Large ribosomal subunit protein bL17 presents a site where charged and nonpolar groups lie side by side: a helical surface of mixed charge adjoins a loop rich in carboxylates. An antibody must compensate these groups for the water it displaces while fitting the hydrocarbon between them.

Target sequence: MRHRHGLRKLNRTSSHRLAMLRNMSNSLIEHEVIKTTLPKAKELRKVVEPLITLGKKPSLANRRLAFNRLRDRDSVTKLFEVLGPRYATRPGGYLRVLKFGFRVGDNAPMALVELLDRPEVEEVEVQEAE

Starting antibody Fv: VH: QVQLKQSGPGLVQPSQSLSITCTVSGFSLTDANVHWVRQSPGKGLEWLGVIRSSGSTRYNTPFTSRLSINKDNSKSQVFFKMNSLQSNDTAIYYCARTYSKYSYAFGYWGQGTLVTVSA VL: DILLTQSPVILSVSPGERVSFSCRASQSIQNYLHWYQQRTNGSPRLLIKYPSTLMDGIPSRFSGSGSGTDFTLSINSVESEDIADYYCQQFKRYPYTFGAGTKLELK

This is the structural model for those sequences.
């Protein structure tokens, strides 16, 4: 017999996944290049690209929506003041996921996730992410 | 309120050094990058270099051998020094801060320092 | 270095007229361009960041457009307070470079 506890475990797993994706989103917005596993990189793209599209449409409502997703004021500020204008004429495809070898130990496939069209004047440090 | 106030000499002899102090208020130098730009009749507006919030610097290539930018975060001061001035270095020198931490736009400017290099 | 060519050198217009300022880059700078205004005896003032994002406090009669190599600043109805020099600036790569400017004057 299936109990409500099984569904609650799935909900707790979903909360951990949402927190991870939020943290990775904030890290990518701040650092613009991060290193993570390939599966996480593919999921991160699905979360961050709609946020960048939102940043192209500045309004109080959209800033509040972005904050509800990111929970980080600095990330929301950068999203609307930098990333939105950067991609104003680009319809989508703001990130690139590059395969980046395999992690020692568990042989997990690794990837770099980077924001495209960075100005060459921008200094970027690769951030290790979960 | 963000302000950048400049001090320094107006008249400099050839081959001497120029020193300008940019004193900032309304923000911390640990949170912003400060750029230097000069304006002359011959070359117009010309970017000279930057000191970043981290303290790292980048100079425009023609100036790398004679330009030094430093700062004192606790005094809210940025120091511009350029050696071996010649007559074509006569210009108005500006310090400028980016509009925000992530911006590359010069949103805040000092009042400018007119520097004349006598012949 | 990326050369920015502004034209014309001088714009002479009557109050209320529409005016446009041209900035052309020697190579693509994508969207990495800003516009500045400088009044006589003043420091440069940031008008537009990126090709079209108007700064807070800048009148809505100002607008910007373009991407790649060709950029335009427009004033849809010139006022006397708009008498100034106007500069474009690229920030795609070091060194940052500026156009030589366009002077706006009234007839």
């Amino acid at each position: 017999m299936r109990h409500r506890h099984g569904l609650r475990k799935l909900n707790r797993t979903s909360s951990h996944r949402l927190a991870m994706l939020r943290n990775m989103s904030n890290s990518l917005i701040e650092h613009e290049v991060i290193k993570t596993t390939l599966p996480k990189a593919k999921e991160l793209r699905k979360v961050v690209e709609p946020l960048i599209t939102l940043g192209k449409k500045p309004s109080l409502a959209n800033r509040r929506l972005a904050f509800n997703r990111l929970r980080d004021r600095d990330s929301v500020t950068k999203l609307f003041e930098v990333l939105g204008p950067r991609y104003a004429t680009r319809p989508g495809g703001y990130l690139r996921v590059l395969k980046f070898g395999f992690r020692v130990g568990d042989n997990a496939p690794m990837a770099l996730v980077e924001l495209l069209d960075r100005p060459e004047v921008e200094e970027v440090e690769v951030q290790e992410a979960e | 309120q963000v302000q950048l106030k400049q001090s320094g000499p107006g008249l400099v002899q050839p081959s001497q050094s120029l020193s300008i102090t940019c004193t900032v208020s309304g923000f911390s130098l640990t949170d912003a990058n400060v750029h230097w730009v000069r304006q002359s009749p011959g070359k117009g507006l010309e970017w000279l270099g930057v000191i970043r919030s981290s303290g790292s610097t980048r100079y425009n290539t023609p100036f790398t051998s004679r330009l030094s930018i430093n700062k004192d975060n606790s005094k809210s001061q940025v120091f511009f020094k350029m050696n071996s001035l010649q007559s074509n270095d006569t210009a108005i020198y500006y310090c400028a801060r980016t509009y925000s931490k992530y911006s590359y736009a010069f949103g805040y400017w000092g009042q400018g320092t007119l520097v004349t290099v006598s012949a | 270095d990326i050369l920015l060519t502004q034209s014309p050198v001088i714009l002479s217009v009557s109050p209320g007229e529409r005016v446009s300022f041209s900035c052309r880059a020697s190579q693509s700078i994508q969207n990495y361009l800003h516009w500045y205004q400088q009044r006589t005896n003043g420091s440069p003032r940031l008008l537009i960041k990126y090709p079209s994002t108007l700064m807070d406090g800048i009148p809505s009669r100002f607008s910007g457009s373009g991407s790649g190599t060709d950029f335009t600043l427009s004033i849809n109805s010139v006022e006397s307070e708009d008498i100034a020099d106007y500069y474009c600036q690229q920030f795609k790569r070091y060194p940052y470079t500026f156009g030589a400017g366009t002077k706006l004057e009234l007839k």

Every structure and change in binding described here is computed, and none is measured. HC and LC mark the antibody's heavy and light chains, each numbered sequentially; residues with no chain label belong to the target. Each trial modifies the incumbent, the best design so far.

## Trial 1

HC Y99F/Y104K with LC Y32H is superior to the starting design by the score and becomes the incumbent. HC Y104 lies against P119, V121 and E122 in the target loop, whereas the lysine only grazes that loop. LC H32 keeps the tyrosine's P119 contact and hydrogen bond to the D117 backbone but releases R86, and HC F99 has no lasting partner. Meanwhile HC R52 moves its salt bridge from E123 to E122, and HC R58 pairs with E120. Better charge pairing may outweigh the lost packing, though no single substitution can be credited.

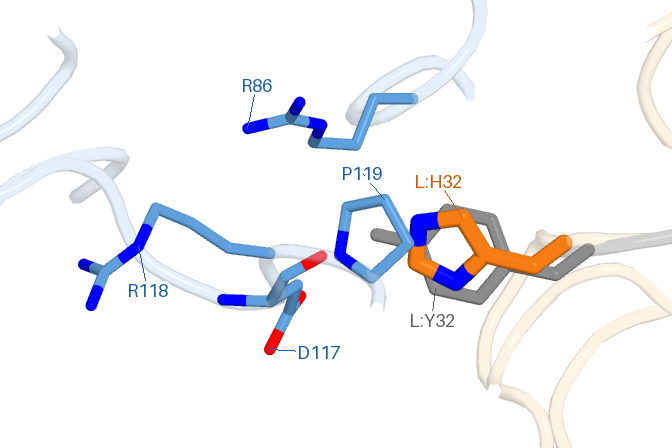
LC Y32H beside R86, D117 and P119, with the old side chain gray, the new one orange and target residues blue. Here and below, any dashes link polar atoms that lie close in one sampled model; a bond that most other predictions lack is treated as absent in the text.

## Trial 2

HC Y102L with LC H32N is far inferior by the score. The leucine retains T77 and K78 on the helical surface but exchanges D74 for V82. The asparagine loses the hydrogen bond to the D117 backbone and scarcely reaches P119. Smaller side chains plausibly loosen both parts of the interface.

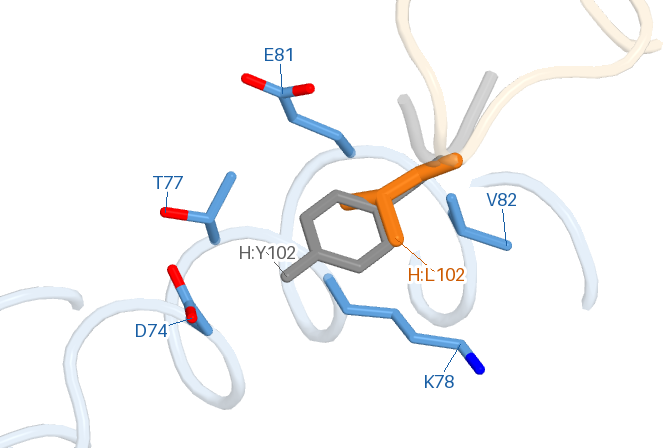
HC Y102L among target residues D74, T77, K78 and V82.

## Trial 3

By the score, HC K101R/Y102L is far inferior. In the incumbent, HC K101 forms a salt bridge with D74 while HC Y102 covers D74, T77 and K78. The variant cannot be placed reliably, so its contacts are unknown. Since arginine preserves the charge, shape may matter in this pair.

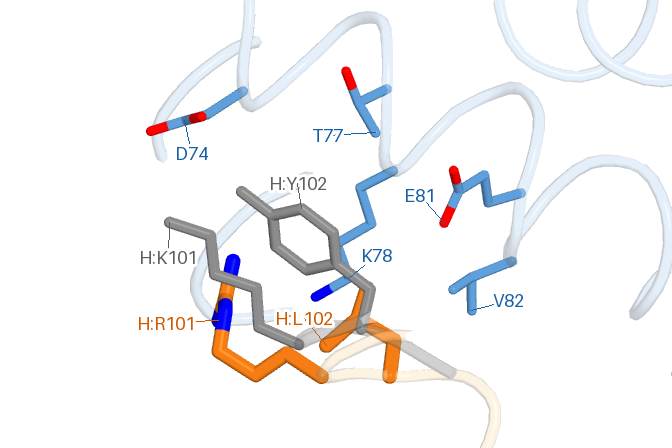
HC K101R/Y102L laid onto the earlier design's pose, near D74, T77 and K78.

## Trial 4

HC K104Y with LC K92R/R93K proves inferior by the score. The restored tyrosine regains its loop contacts, LC R92 adds a salt bridge to E120, and LC K93 stays against that glutamate. However, HC R52 returns from E122 to E123, and HC R58 loses E120. The ion pairs gained in the first trial may be worth more than their replacements.

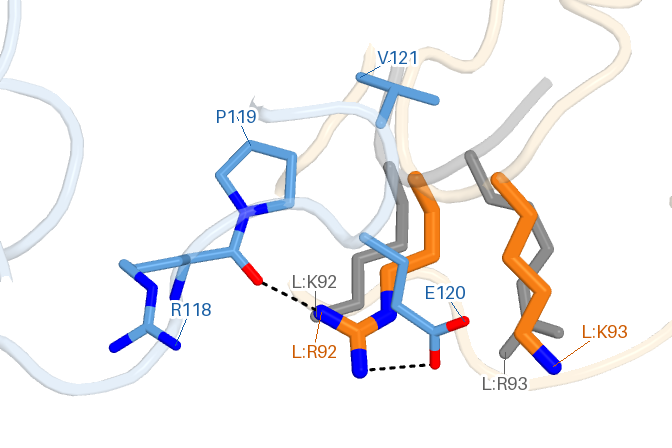
LC K92R/R93K alongside target residues R118 through V121.

## Trial 5

LC Q30R/T53K gives a design far inferior by the score. It replaces a glutamine hydrogen-bonded to D117 and a threonine at the edge of P85. No dependable model of the complex emerges to explain the result, but extra positive charge appears insufficient in itself, even near an acidic loop.

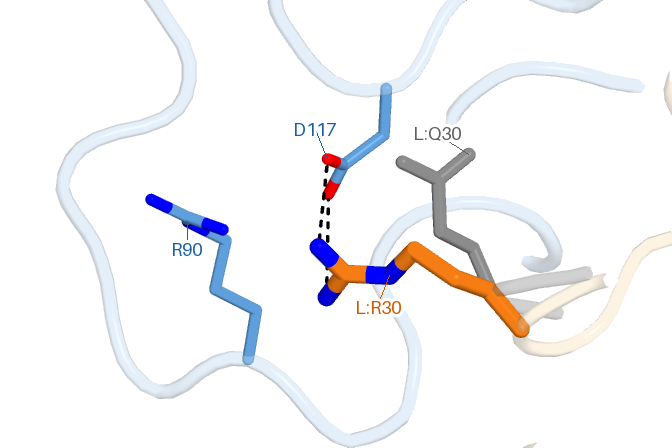
LC Q30R with target residues R90 and D117.

## Trial 6

With LC H32Y/Y94L, the design is far inferior by the score. LC Y32 keeps the D117 backbone bond and recovers R86. LC L94, however, only brushes the loop, where the tyrosine makes hydrogen bonds with E120 and E122. HC R52 also loses its salt bridge to E122, although HC K104 and LC Y96 engage that residue instead. Removing LC Y94 is a likely cost, but it is not isolated.

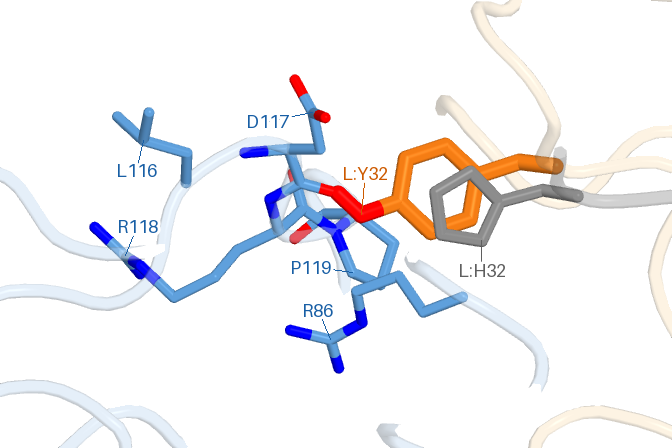
LC H32Y near target residues R86, D117 and P119.

## Trial 7

LC T53I/K92Y is superior by the score, and both substitutions are carried forward. Isoleucine settles against P85, which threonine hardly reaches. LC Y92 gives up the lysine's hydrogen bond to the R118 backbone, but lies over P119 and E120 and extends backbone pairing from E120 to V121. The antibody shifts: HC K104 pairs with E122 and LC Y94 meets V121, while HC R52 and HC R58 lose their salt bridges. Covering the nonpolar proline rings plausibly repays that loss.

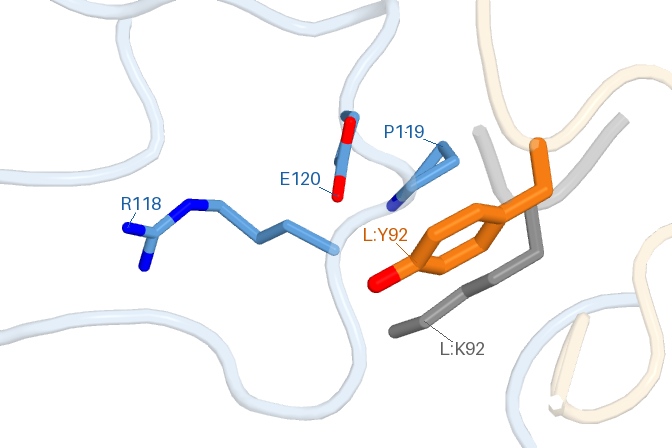
LC K92Y beside target residues R118, P119 and E120.

## Trial 8

LC P51A/M55E, superior by the score, becomes the new incumbent. Neither position makes a persistent contact with the target before or after, so contacts do not explain the gain. An indirect effect on the loop bearing LC Y50 and LC I53 is possible.

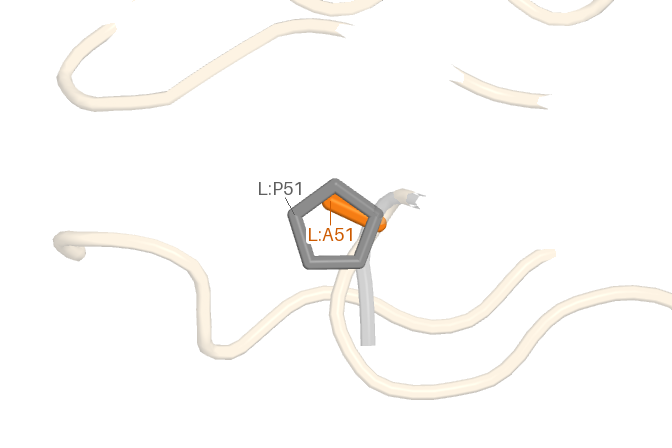
LC P51A, with no target residue close enough to be drawn.

## Trial 9

The LC F91W/R93T variant is inferior by the score. Tryptophan meets P119 more fully than phenylalanine does, and threonine keeps the arginine's contact with E120 while adding a hydrogen bond. Yet the salt bridge from HC K104 to E122 disappears. That loss, and the removal of a positive charge beside the acidic loop, may outweigh the local gains.

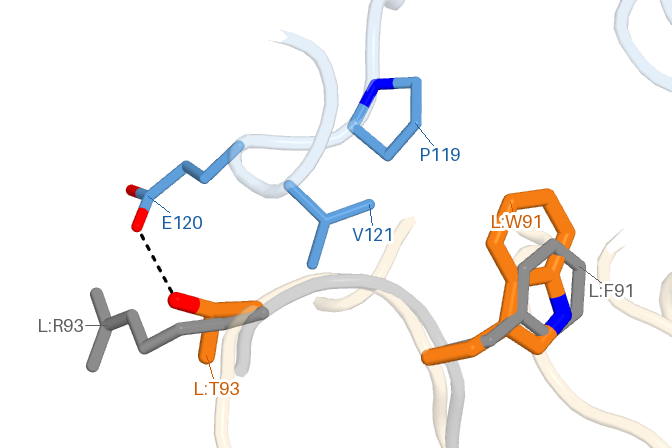
LC F91W/R93T with target residues P119, E120 and V121.

## Trial 10

Combining HC K101A with LC Y94N leaves the design far inferior by the score. Alanine cannot reproduce the lysine's salt bridge to D74, and asparagine lacks the ring that rests on V121. The variant's placement is uncertain, so damage at either point is an inference.

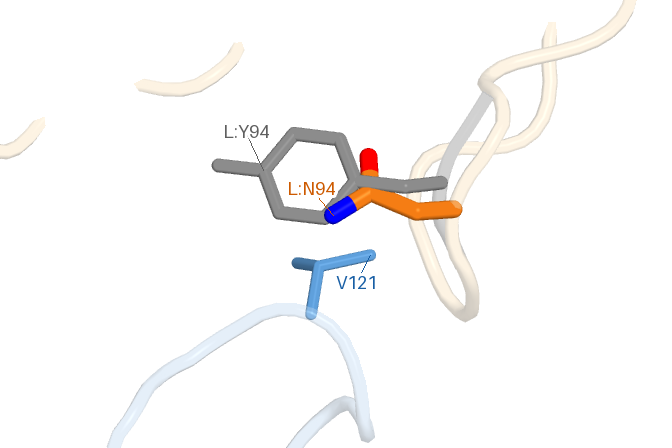
LC Y94N next to target residue V121.

## Trial 11

By the score, HC Y102W with LC I53Y is inferior. Tryptophan still covers D74, T77 and K78 but lacks the hydrogen bond that HC Y102 now makes to E30. LC Y53 keeps P85 and reaches A88 and the K56 backbone, while HC K104 loses its pairing with E122. The larger rings apparently fail to make up for the polar interactions surrendered.

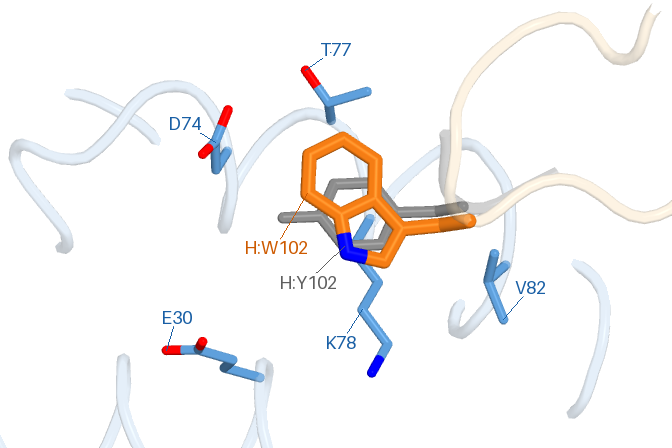
HC Y102W among target residues E30, D74, T77 and K78.

## Trial 12

HC F99R with LC Y92V is far inferior by the score. The arginine, like the phenylalanine, only skims E81 and forms no salt bridge. Valine retains backbone pairing with E120 but loses the V121 bond and the tyrosine's cover of P119 and E120. This suggests that the aromatic ring matters, although a cost from the unpaired arginine cannot be excluded.

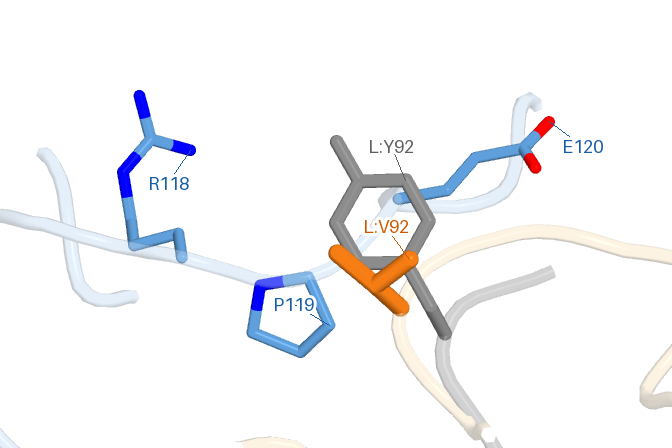
LC Y92V near target residues R118, P119 and E120.

## Trial 13

HC Y102R/S103G together with LC Y92F yields a variant far inferior by the score. Arginine replaces the tyrosine that links E30 to the helix around K78, and glycine replaces a serine lightly touching E81 and V82. No trustworthy arrangement is predicted. Because LC F92 keeps its ring, the heavy-chain changes seem the likelier cause.

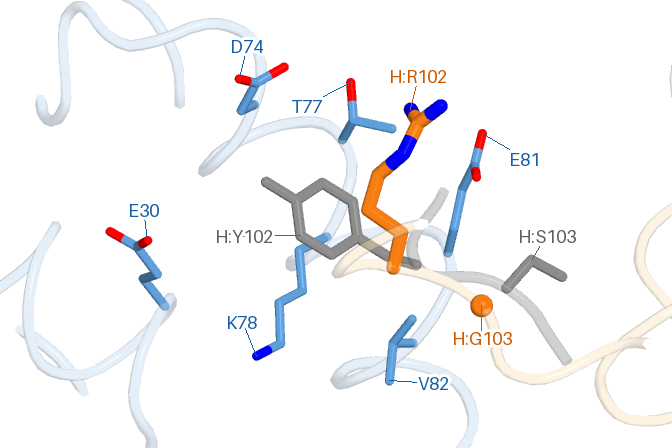
HC Y102R/S103G with target residues E30, K78, E81 and V82.

## Trial 14

HC K104G with LC H32D/Y92Q is, by the score, far inferior. The substitutions remove the lysine paired with E122 and both of the rings that meet P119. The new contacts cannot be assigned with confidence, but an aspartate near the acidic loop may add repulsion to the lost packing.

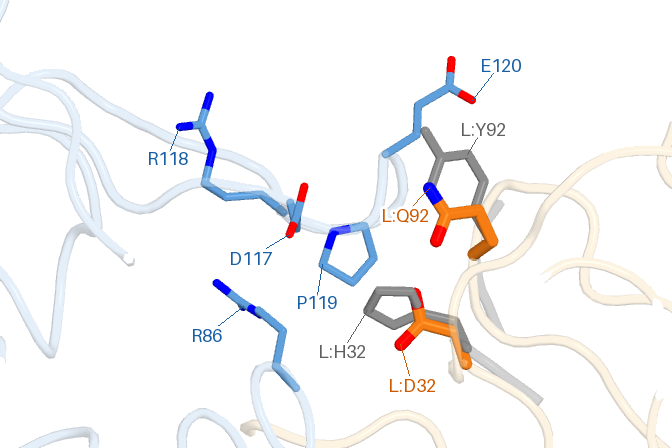
LC H32D/Y92Q beside target residues R86, D117, P119 and E120.

## The resulting design

The best design is the incumbent from trial 8, far superior to the start by the score. It carries HC Y99F/Y104K and LC Y32H/P51A/T53I/M55E/K92Y.

Final sequence: VH: QVQLKQSGPGLVQPSQSLSITCTVSGFSLTDANVHWVRQSPGKGLEWLGVIRSSGSTRYNTPFTSRLSINKDNSKSQVFFKMNSLQSNDTAIYYCARTFSKYSKAFGYWGQGTLVTVSA VL: DILLTQSPVILSVSPGERVSFSCRASQSIQNHLHWYQQRTNGSPRLLIKYASILEDGIPSRFSGSGSGTDFTLSINSVESEDIADYYCQQFYRYPYTFGAGTKLELK

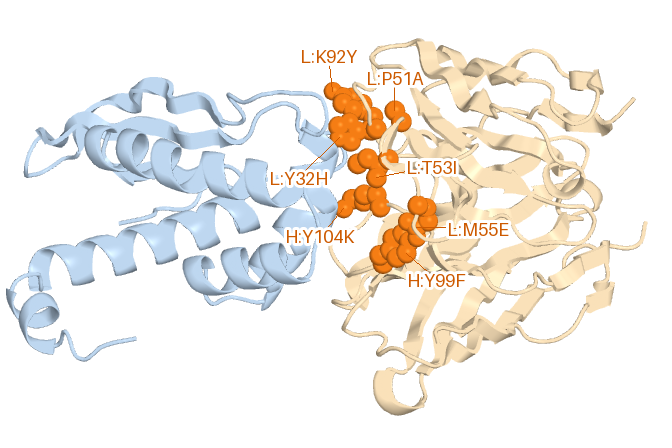
The whole final complex, with the target pale blue, the antibody pale orange and side chains that differ from the start as orange spheres.

Because substitutions come in groups, preferences at individual positions remain inferences. On the helical surface, the predictions favor a lysine at HC 101 opposite D74, a hydrogen bond from HC S100 to E81, and a tyrosine at HC 102 that both covers the helix and bonds to E30. Target P85 suits the nonpolar surfaces of LC Y50 and LC I53.

Along the acidic loop, they favor rings at LC H32, LC Y92 and LC Y94 around P119 and V121, with the backbone of LC Y92 paired to E120 and V121. Positive side chains fit where they have a partner, as HC K104 has in E122 and LC R93 in E120. The predictions disfavor designs that replace HC K101 or HC Y102, exchange the loop-facing rings for smaller or acidic groups, or add bulk or charge at the expense of established polar contacts.